The target was a CHC2-type zinc finger domain-containing protein from Acidobacteriota, with this sequence: MAIANEEIFKLKQSIKLSEVMRSRGVELKRKGKQMFGLCPFHAEETPSLAVDDGKGLWNCLGKCGVGGDVFSFIQKIDSCSFQAAFALLTENGNRKSENKKPKYKARKPTAEL

The starting design was a 64-residue minibinder: SPSPEDELRAYEKLHRKLRNFLAYAKAVSGGNGSGSGISDFEKAIENKIKEIEAKIKELRKLLS

The predicted pose of the binder on its target:
Amino acid sequence: MAIANEEIFKLKQSIKLSEVMRSRGVELKRKGKQMFGLCPFHAEETPSLAVDDGKGLWNCLGKCGVGGDVFSFIQKIDSCSFQAAFALLTENGNRKSENKKPKYKARKPTAEL
Amino acid sequence: SPSPEDELRAYEKLHRKLRNFLAYAKAVSGGNGSGSGISDFEKAIENKIKEIEAKIKELRKLLS
Repeated sequence: MAIANEEIFKLKQSIKLSEVMRSRGVELKRKGKQMFGLCPFHAEETPSLAVDDGKGLWNCLGKCGVGGDVFSFIQKIDSCSFQAAFALLTENGNRKSENKKPKYKARKPTAEL
Repeated sequence: SPSPEDELRAYEKLHRKLRNFLAYAKAVSGGNGSGSGISDFEKAIENKIKEIEAKIKELRKLLS
């Protein structure tokens, strides 16, 4: 089943990009309305990663020049497909829901077998 | 040890990537606060593009 654009848009609105990046070990410092840090995709001493939570966008202003949204970040940092990134981010949201759902499971709540 | 020709091609590729990303970033309006005018994020990208353009100009002069 294809993932509808509205579902993608709603998921992105519920996610703070900087929080996702910090959960992957990226250290970010606030500078006005944006944040900066060391790019996790190349080695450099100078912070080159720019992040804007309002736009939900990031870009490495160093030598690699990669950037994108939260899905691009997860796909690159986890080396996974868009579908896997979407499932991961949906799973995180579900884990913060109240009862009925398991609080934590080691892998996935539903088997994909 | 990249040659000046390899450096130039790398900067030209980076320039194209950042220009394309800047256009995309401008289309993704942040409704966070008073989002009129150029955001700090867009300005940072623009400044990097200008830096790269100066590097390209220098490399082209060196190789001419």

The site combined the target's strands, around Q34, F36, A50 to D52 and L57 to C60, with its loops, notably K55 and the stretch from L61 to D69. The binder met it with two helices. From the first, F21, Y24 and V28 lay against the target's L57, while K17 hydrogen-bonded to the backbone of its C64. From the second, F41 rested on the strands, E42 formed a salt bridge with the target's K55, and K48 reached its L61.

All the structures and binding outcomes here came from computational prediction, not from measurement. Each round applied one or more swaps to the best design so far, which we'll call the parent.

We began with D40→Q/F41→Y in the second helix, predicted to be a strongly affinity-reducing change. In the parent, D40 touched the target's Q34, and F41 lay across its A50, V51, D52, L57 and W58. The variant could not be placed reliably on the target, so there were no new contacts to inspect, and neither swap could be singled out.

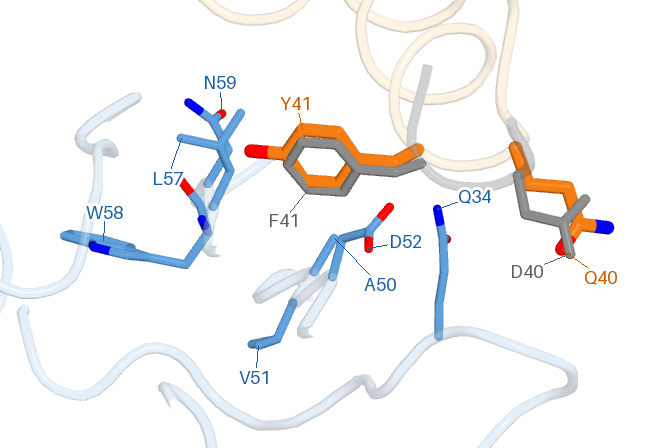
D40→Q/F41→Y near the target's Q34, A50 to D52 and L57 to N59, with old side chains gray, new ones orange and target residues blue. Throughout, dashed lines are the polar contacts of just the one model drawn; a bond that most other predictions lack is treated as absent in the text.

With F41→V alone installed, the design was expected to prove a far inferior binder. Again, no dependable bound structure emerged. Valine is hydrophobic but short and branched, so it probably could not cover the stretch of target strand that the phenyl ring had spanned.

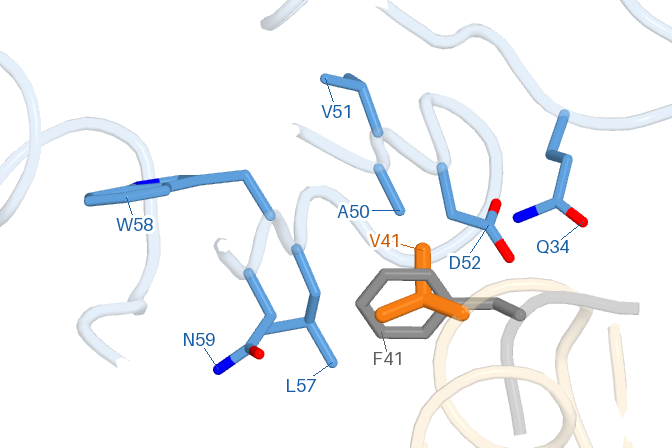
F41→V beside the target's A50, V51, D52, L57 and W58.

In the A44→L/K48→R variant, the modelled interaction with the target was strengthened. A44 had only grazed the target's Q34 and L61, whereas leucine settled against its Q34 and F36. Arginine kept the lysine's packing and backbone hydrogen bond at the target's L61, and added a bond to the backbone of G62. Nearby, the binder's S29 picked up a hydrogen bond to the target's K55, while its A25 and V28 lost theirs.

Better hydrophobic filling and a more versatile hydrogen-bond donor were both plausible explanations, and this round could not separate them. The pair was carried forward in the new parent.

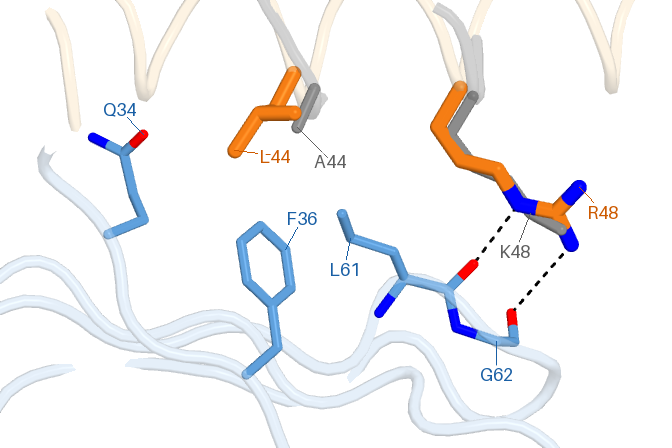
A44→L/K48→R with the target's Q34, F36, L61 and G62.

After S29→D, in the first helix, the binder was predicted to hold on about as tightly as the parent. Aspartate might seem a natural partner for the target's K55, but it made no lasting contact. The serine's hydrogen bond went and the backbone of the binder's A25 regained one, perhaps compensating.

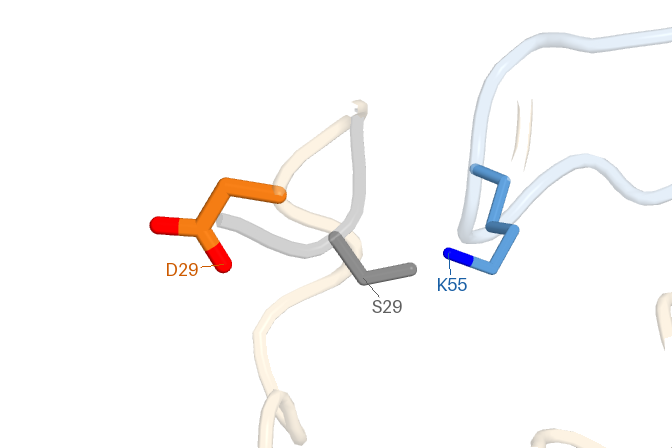
S29→D near the target's K55.

For L14→W/R48→M, computed affinity went sharply down. In the first helix, L14 had packed against the target's K63; tryptophan extended that to L61 and G62 and hydrogen-bonded to the G62 backbone. Methionine gave up the arginine's bonds to the same loop and only brushed L61. The bulky ring may have sat awkwardly despite its extra contacts, but the loss could not be assigned to either swap.

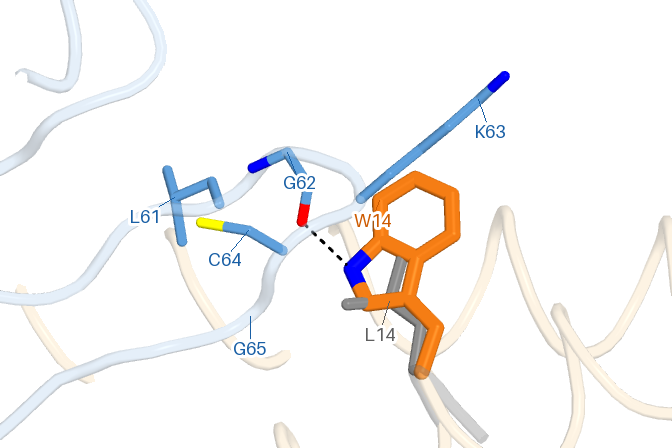
L14→W against the target's loop from L61 to G65.

If L18→Q were tested, the prediction was that it would come out ahead of the parent. This first-helix leucine had made only glancing contact with the target's N59, C60 and G65. Glutamine hydrogen-bonded to N59 and to the backbone of C60, and the binder's F21 gained contact with the target's W58.

The likely lesson was that this spot offered polar partners, which an amide could satisfy and a hydrocarbon could not. Q18 joined L44 and R48 in the new parent.

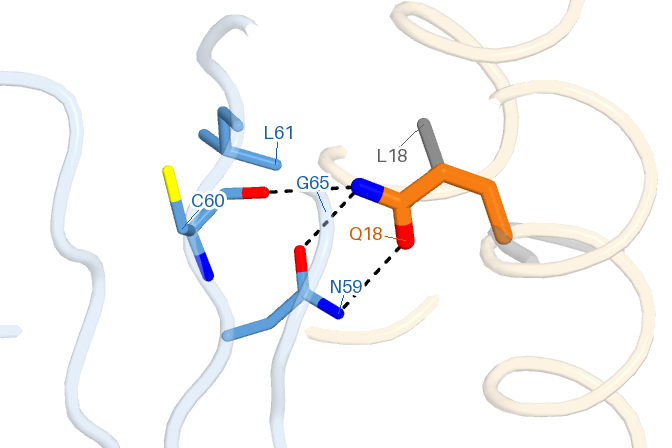
L18→Q with the target's N59, C60, L61 and G65.

Y24→I, farther along that helix, was modelled as an affinity-neutral change. Tyrosine had leaned on the target's L57, and isoleucine found no steady partner. The binder's A25 recovered its backbone bond to the target's K55. With F21, V28 and F41 also covering L57 in the parent, the tyrosine's contribution may have been redundant.

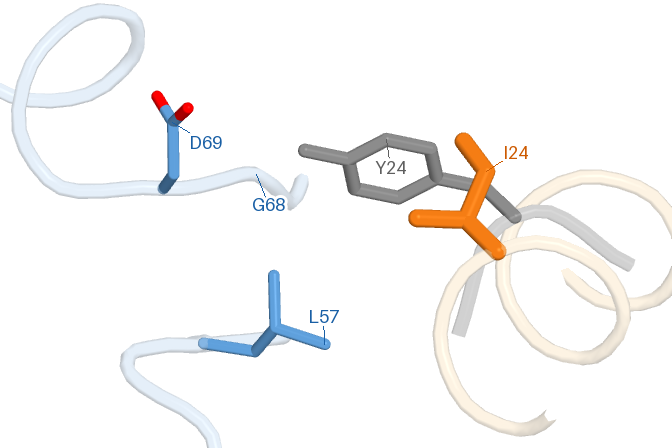
Y24→I near the target's L57, G68 and D69.

With F21→M installed, we had a binder predicted to be equivalent to the parent. Methionine kept the ring's contacts with the target's L57, N59 and G67, trading W58 for G68. Among other small shifts, the binder's Q18 gained a bond to the target's G65 backbone. A flexible hydrophobic chain apparently served as well as the ring, but the parent kept F21.

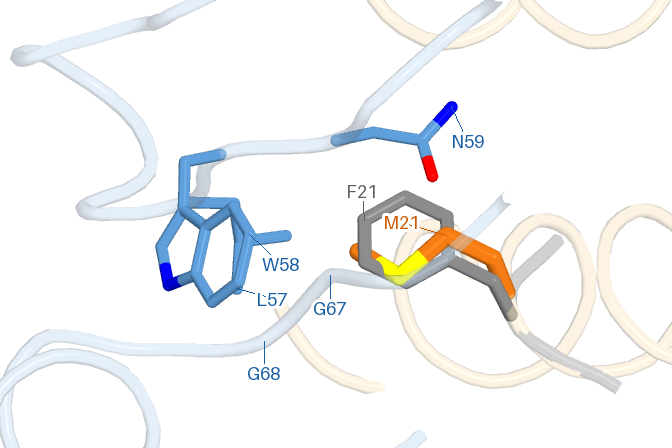
F21→M with the target's L57, W58, N59, G67 and G68.

In the N32→L variant, the computed interaction was preserved. This position lay in the loop between the binder's helices, and neither asparagine nor leucine engaged the target consistently, so the added hydrophobic surface presumably had nothing to cover.

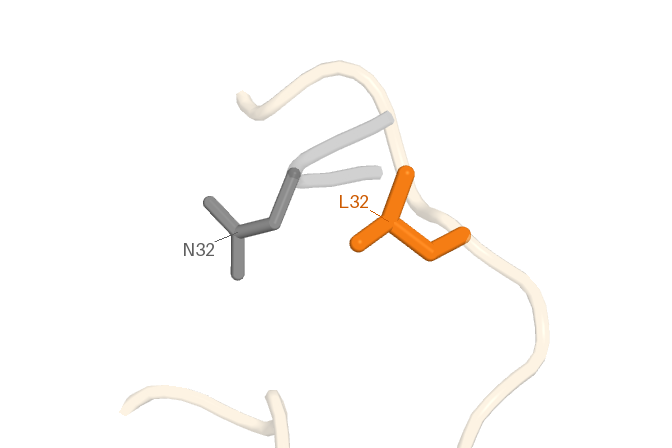
N32→L, with the old binder laid onto the new pose and no target residue close enough to draw.

After K17→R, the binder's expected grip was about as tight as the parent's. Arginine retained the hydrogen bond to the target's C64 backbone, though it lost the lysine's packing against G65. Either long, basic side chain seemed able to supply the donor.

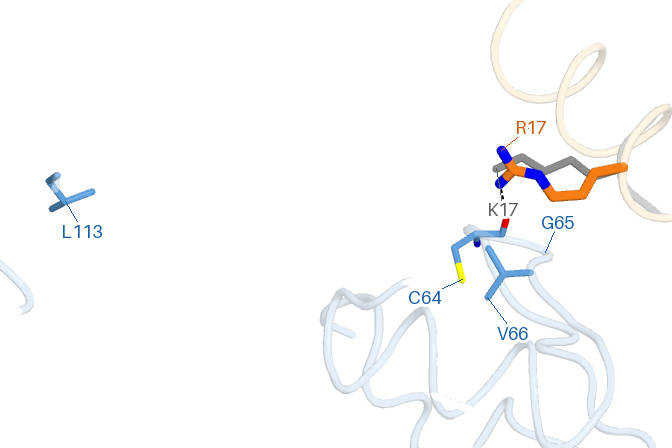
K17→R with the target's C64, G65, V66 and L113.

For A10→F, early in the first helix, predicted affinity stayed flat. Alanine had no regular contact, and phenylalanine reached the target's K63. But the binder's L14 lost its own contact with that lysine, so one hydrophobic partner may simply have replaced another.

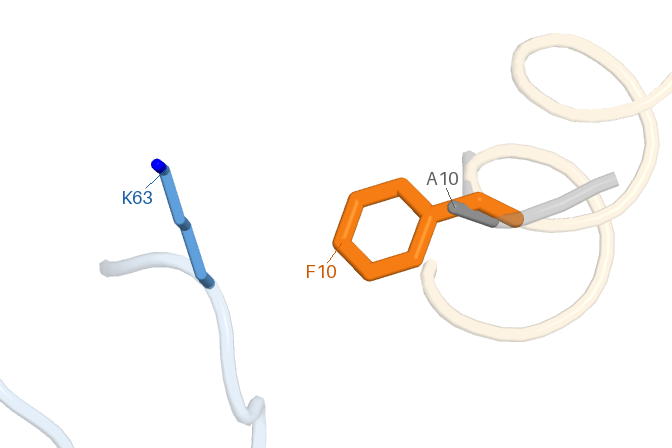
A10→F beside the target's K63.

Put to the test, K17→R/N32→L would be expected to finish level with the parent. Arginine again bonded to the target's C64 backbone, this time also lying against G65 and V66, while the loop leucine still had no steady partner. Swaps that were neutral separately stayed neutral together.

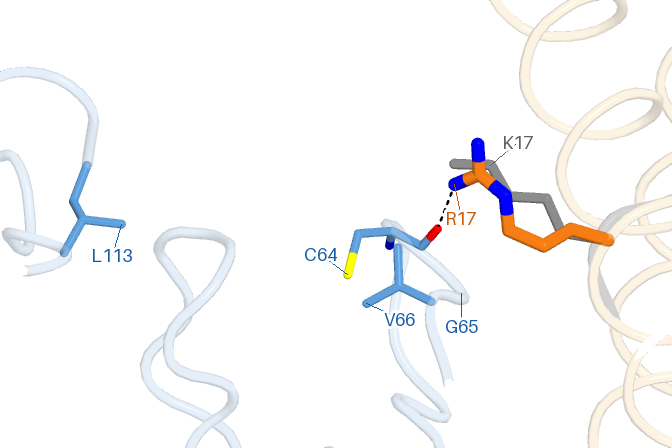
K17→R, from the paired swap, with the target's C64, G65, V66 and L113.

E12→Q came out as an affinity-neutral change in the prediction. It removed a negative charge from the first helix, at a position where neither side chain had a persistent contact with the target.

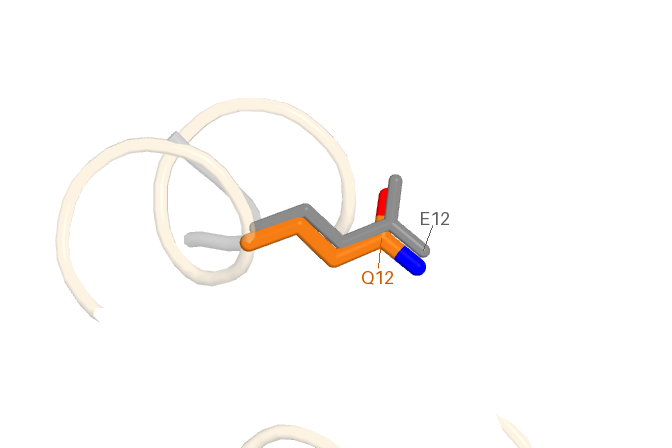
E12→Q, with no target residue near enough to show.

With K57→A installed in its second helix, the binder was expected to match the parent. Neither the lysine nor the alanine engaged the target, so dropping a positive charge away from the interface appeared to matter as little as dropping a negative one.

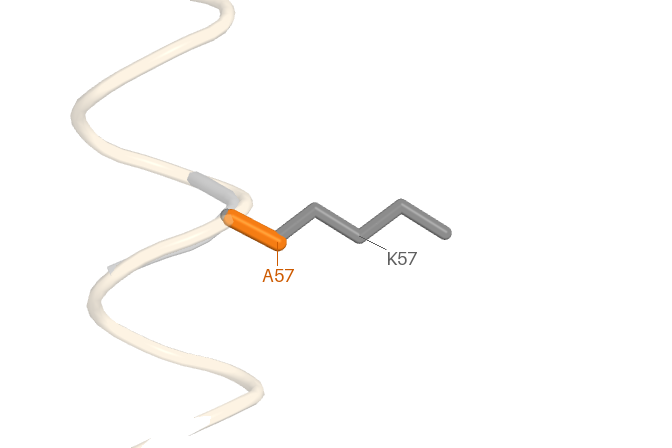
K57→A on the binder, with no target residue within drawing range.

In the A10→F/F21→M variant, modelled binding was maintained at about the parent's level. Each swap behaved much as it had alone. F10 took over the target's K63 from the binder's L14, and M21 lay on the target's L57, N59, G67 and G68, leaving W58. The combination was not kept.

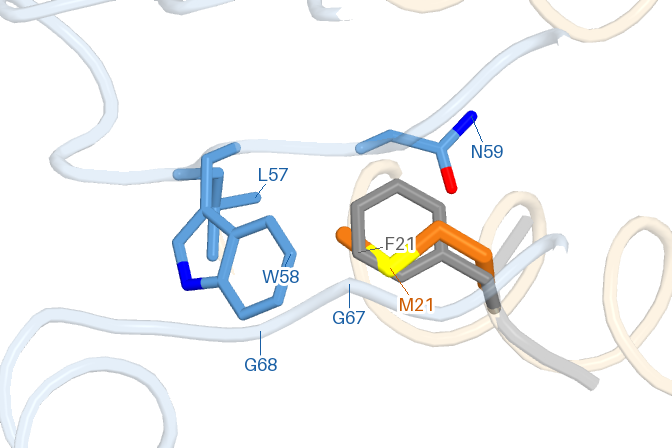
F21→M, from the paired swap, with the target's L57 to N59, G67 and G68.

After D40→E, the binder was computed to hold the target about as firmly as the parent did. By now D40 only skimmed the target's K33 and Q34, and glutamate skimmed Q34 alone. A longer acidic side chain found no salt bridge at this edge of the site.

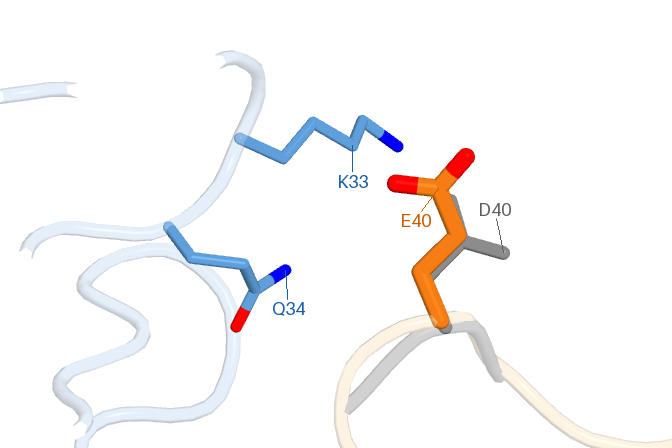
D40→E near the target's K33 and Q34.

For R48→A, predicted affinity was essentially unchanged. Alanine lost the hydrogen bonds to the target's L61 and G62 backbone but still packed against L61, which the binder's L44 now touched as well.

So those bonds looked dispensable, at least with Q18 present. That hinted that L44 had mattered more in the A44→L/K48→R gain, and that lost arginine bonds alone might not explain the L14→W/R48→M drop, though both rounds had used earlier parents. R48 stayed in the parent.

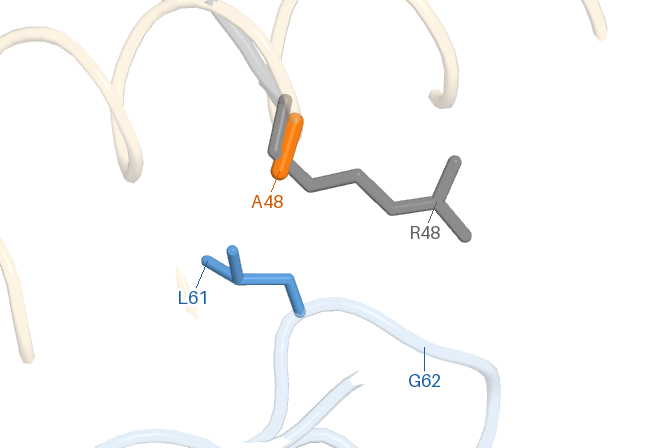
R48→A with the target's L61 and G62.

If F21→S/F41→Y were tested, it was predicted to fall behind the parent. Serine hydrogen-bonded to the target's N59 but gave up the ring's packing across L57, W58, N59 and G67. Tyrosine kept most of F41's contacts, exchanging packing on the target's W58 for a bond to its backbone.

Tyrosine could therefore occupy position 41 in a modelled complex, although both variants carrying it lost ground. Lost hydrophobic cover at 21 or a poorly accommodated hydroxyl at 41 could each have contributed.

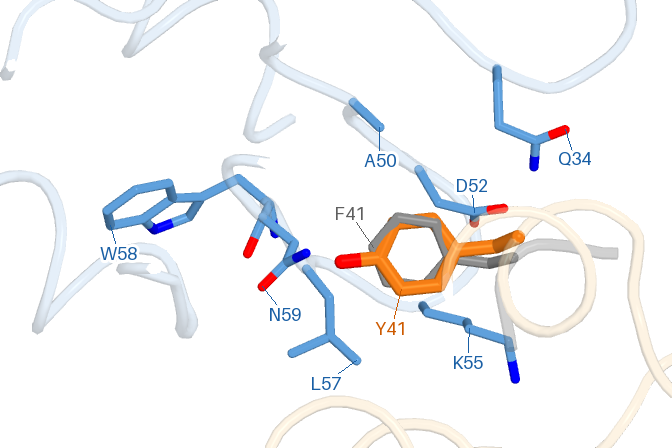
F41→Y among the target's Q34, A50, D52, K55 and L57 to N59.

F21→W/R48→L was predicted to be an affinity-reducing change. Tryptophan kept the phenylalanine's contacts and added a bond to the target's W58 backbone, while leucine packed on its L61 without the arginine's bonds. Elsewhere, the binder's Y24 gained a bond to the target's D69, but V28 left the target's L57, and F41 and E42 lost its K55, salt bridge included. Since alanine had been tolerated at 48, the larger ring may have shifted the fit, though neither swap was tried alone.

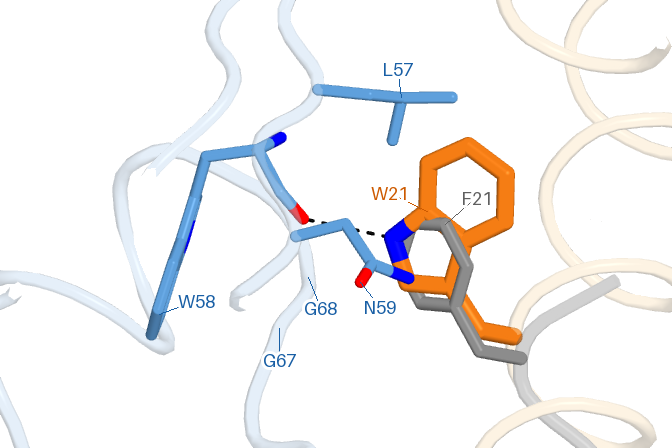
F21→W with the target's L57, W58, N59, G67 and G68.

The best design overall thus carried L18→Q/A44→L/K48→R. It was predicted to bind better than the start, with a confidently modelled interface, and this was its sequence: SPSPEDELRAYEKLHRKQRNFLAYAKAVSGGNGSGSGISDFEKLIENRIKEIEAKIKELRKLLS

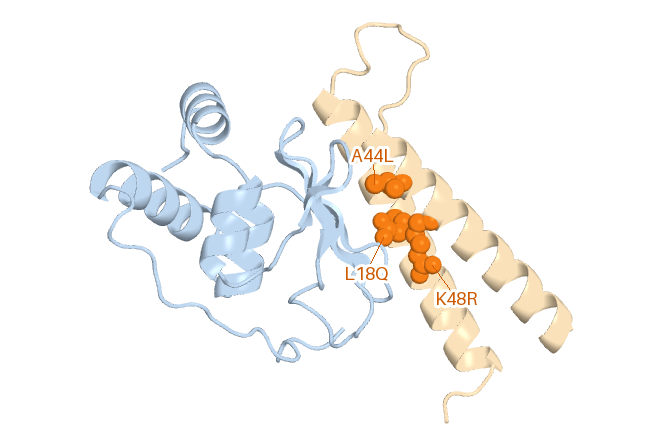
The whole final complex, with the target pale blue, the binder pale orange and the side chains that differ from the start shown as orange spheres.

So what did this target want from a binder? The predictions favored hydrophobic cover over its strands. That meant phenylalanine at binder position 41, spanning the target's A50, D52, L57 and W58, and phenylalanine or methionine at 21, over its L57 and N59. Leucine at 44, against the target's Q34 and F36, was favored too, though it arrived together with R48.

Along the target's N59 to C64, the predictions favored well-placed polar groups. Glutamine at binder position 18 gave the only gain traceable to a single swap, and either lysine or arginine at 17 reached the C64 backbone. Position 48 accepted arginine or alanine. The binder's L14, V28, E42 and I45 completed the interface but were never changed alone, while the swaps at 10, 12, 24, 29, 32 and 57, and glutamate at 40, made little predicted difference.

The clearest thing to avoid was shrinking F41 to valine. Tyrosine at 41, tryptophan at 14, and serine or tryptophan at 21 also called for caution, although each appeared only in paired swaps. Several of those variants gained hydrogen bonds and still lost predicted affinity, so a new contact was not in itself a sign of a better design.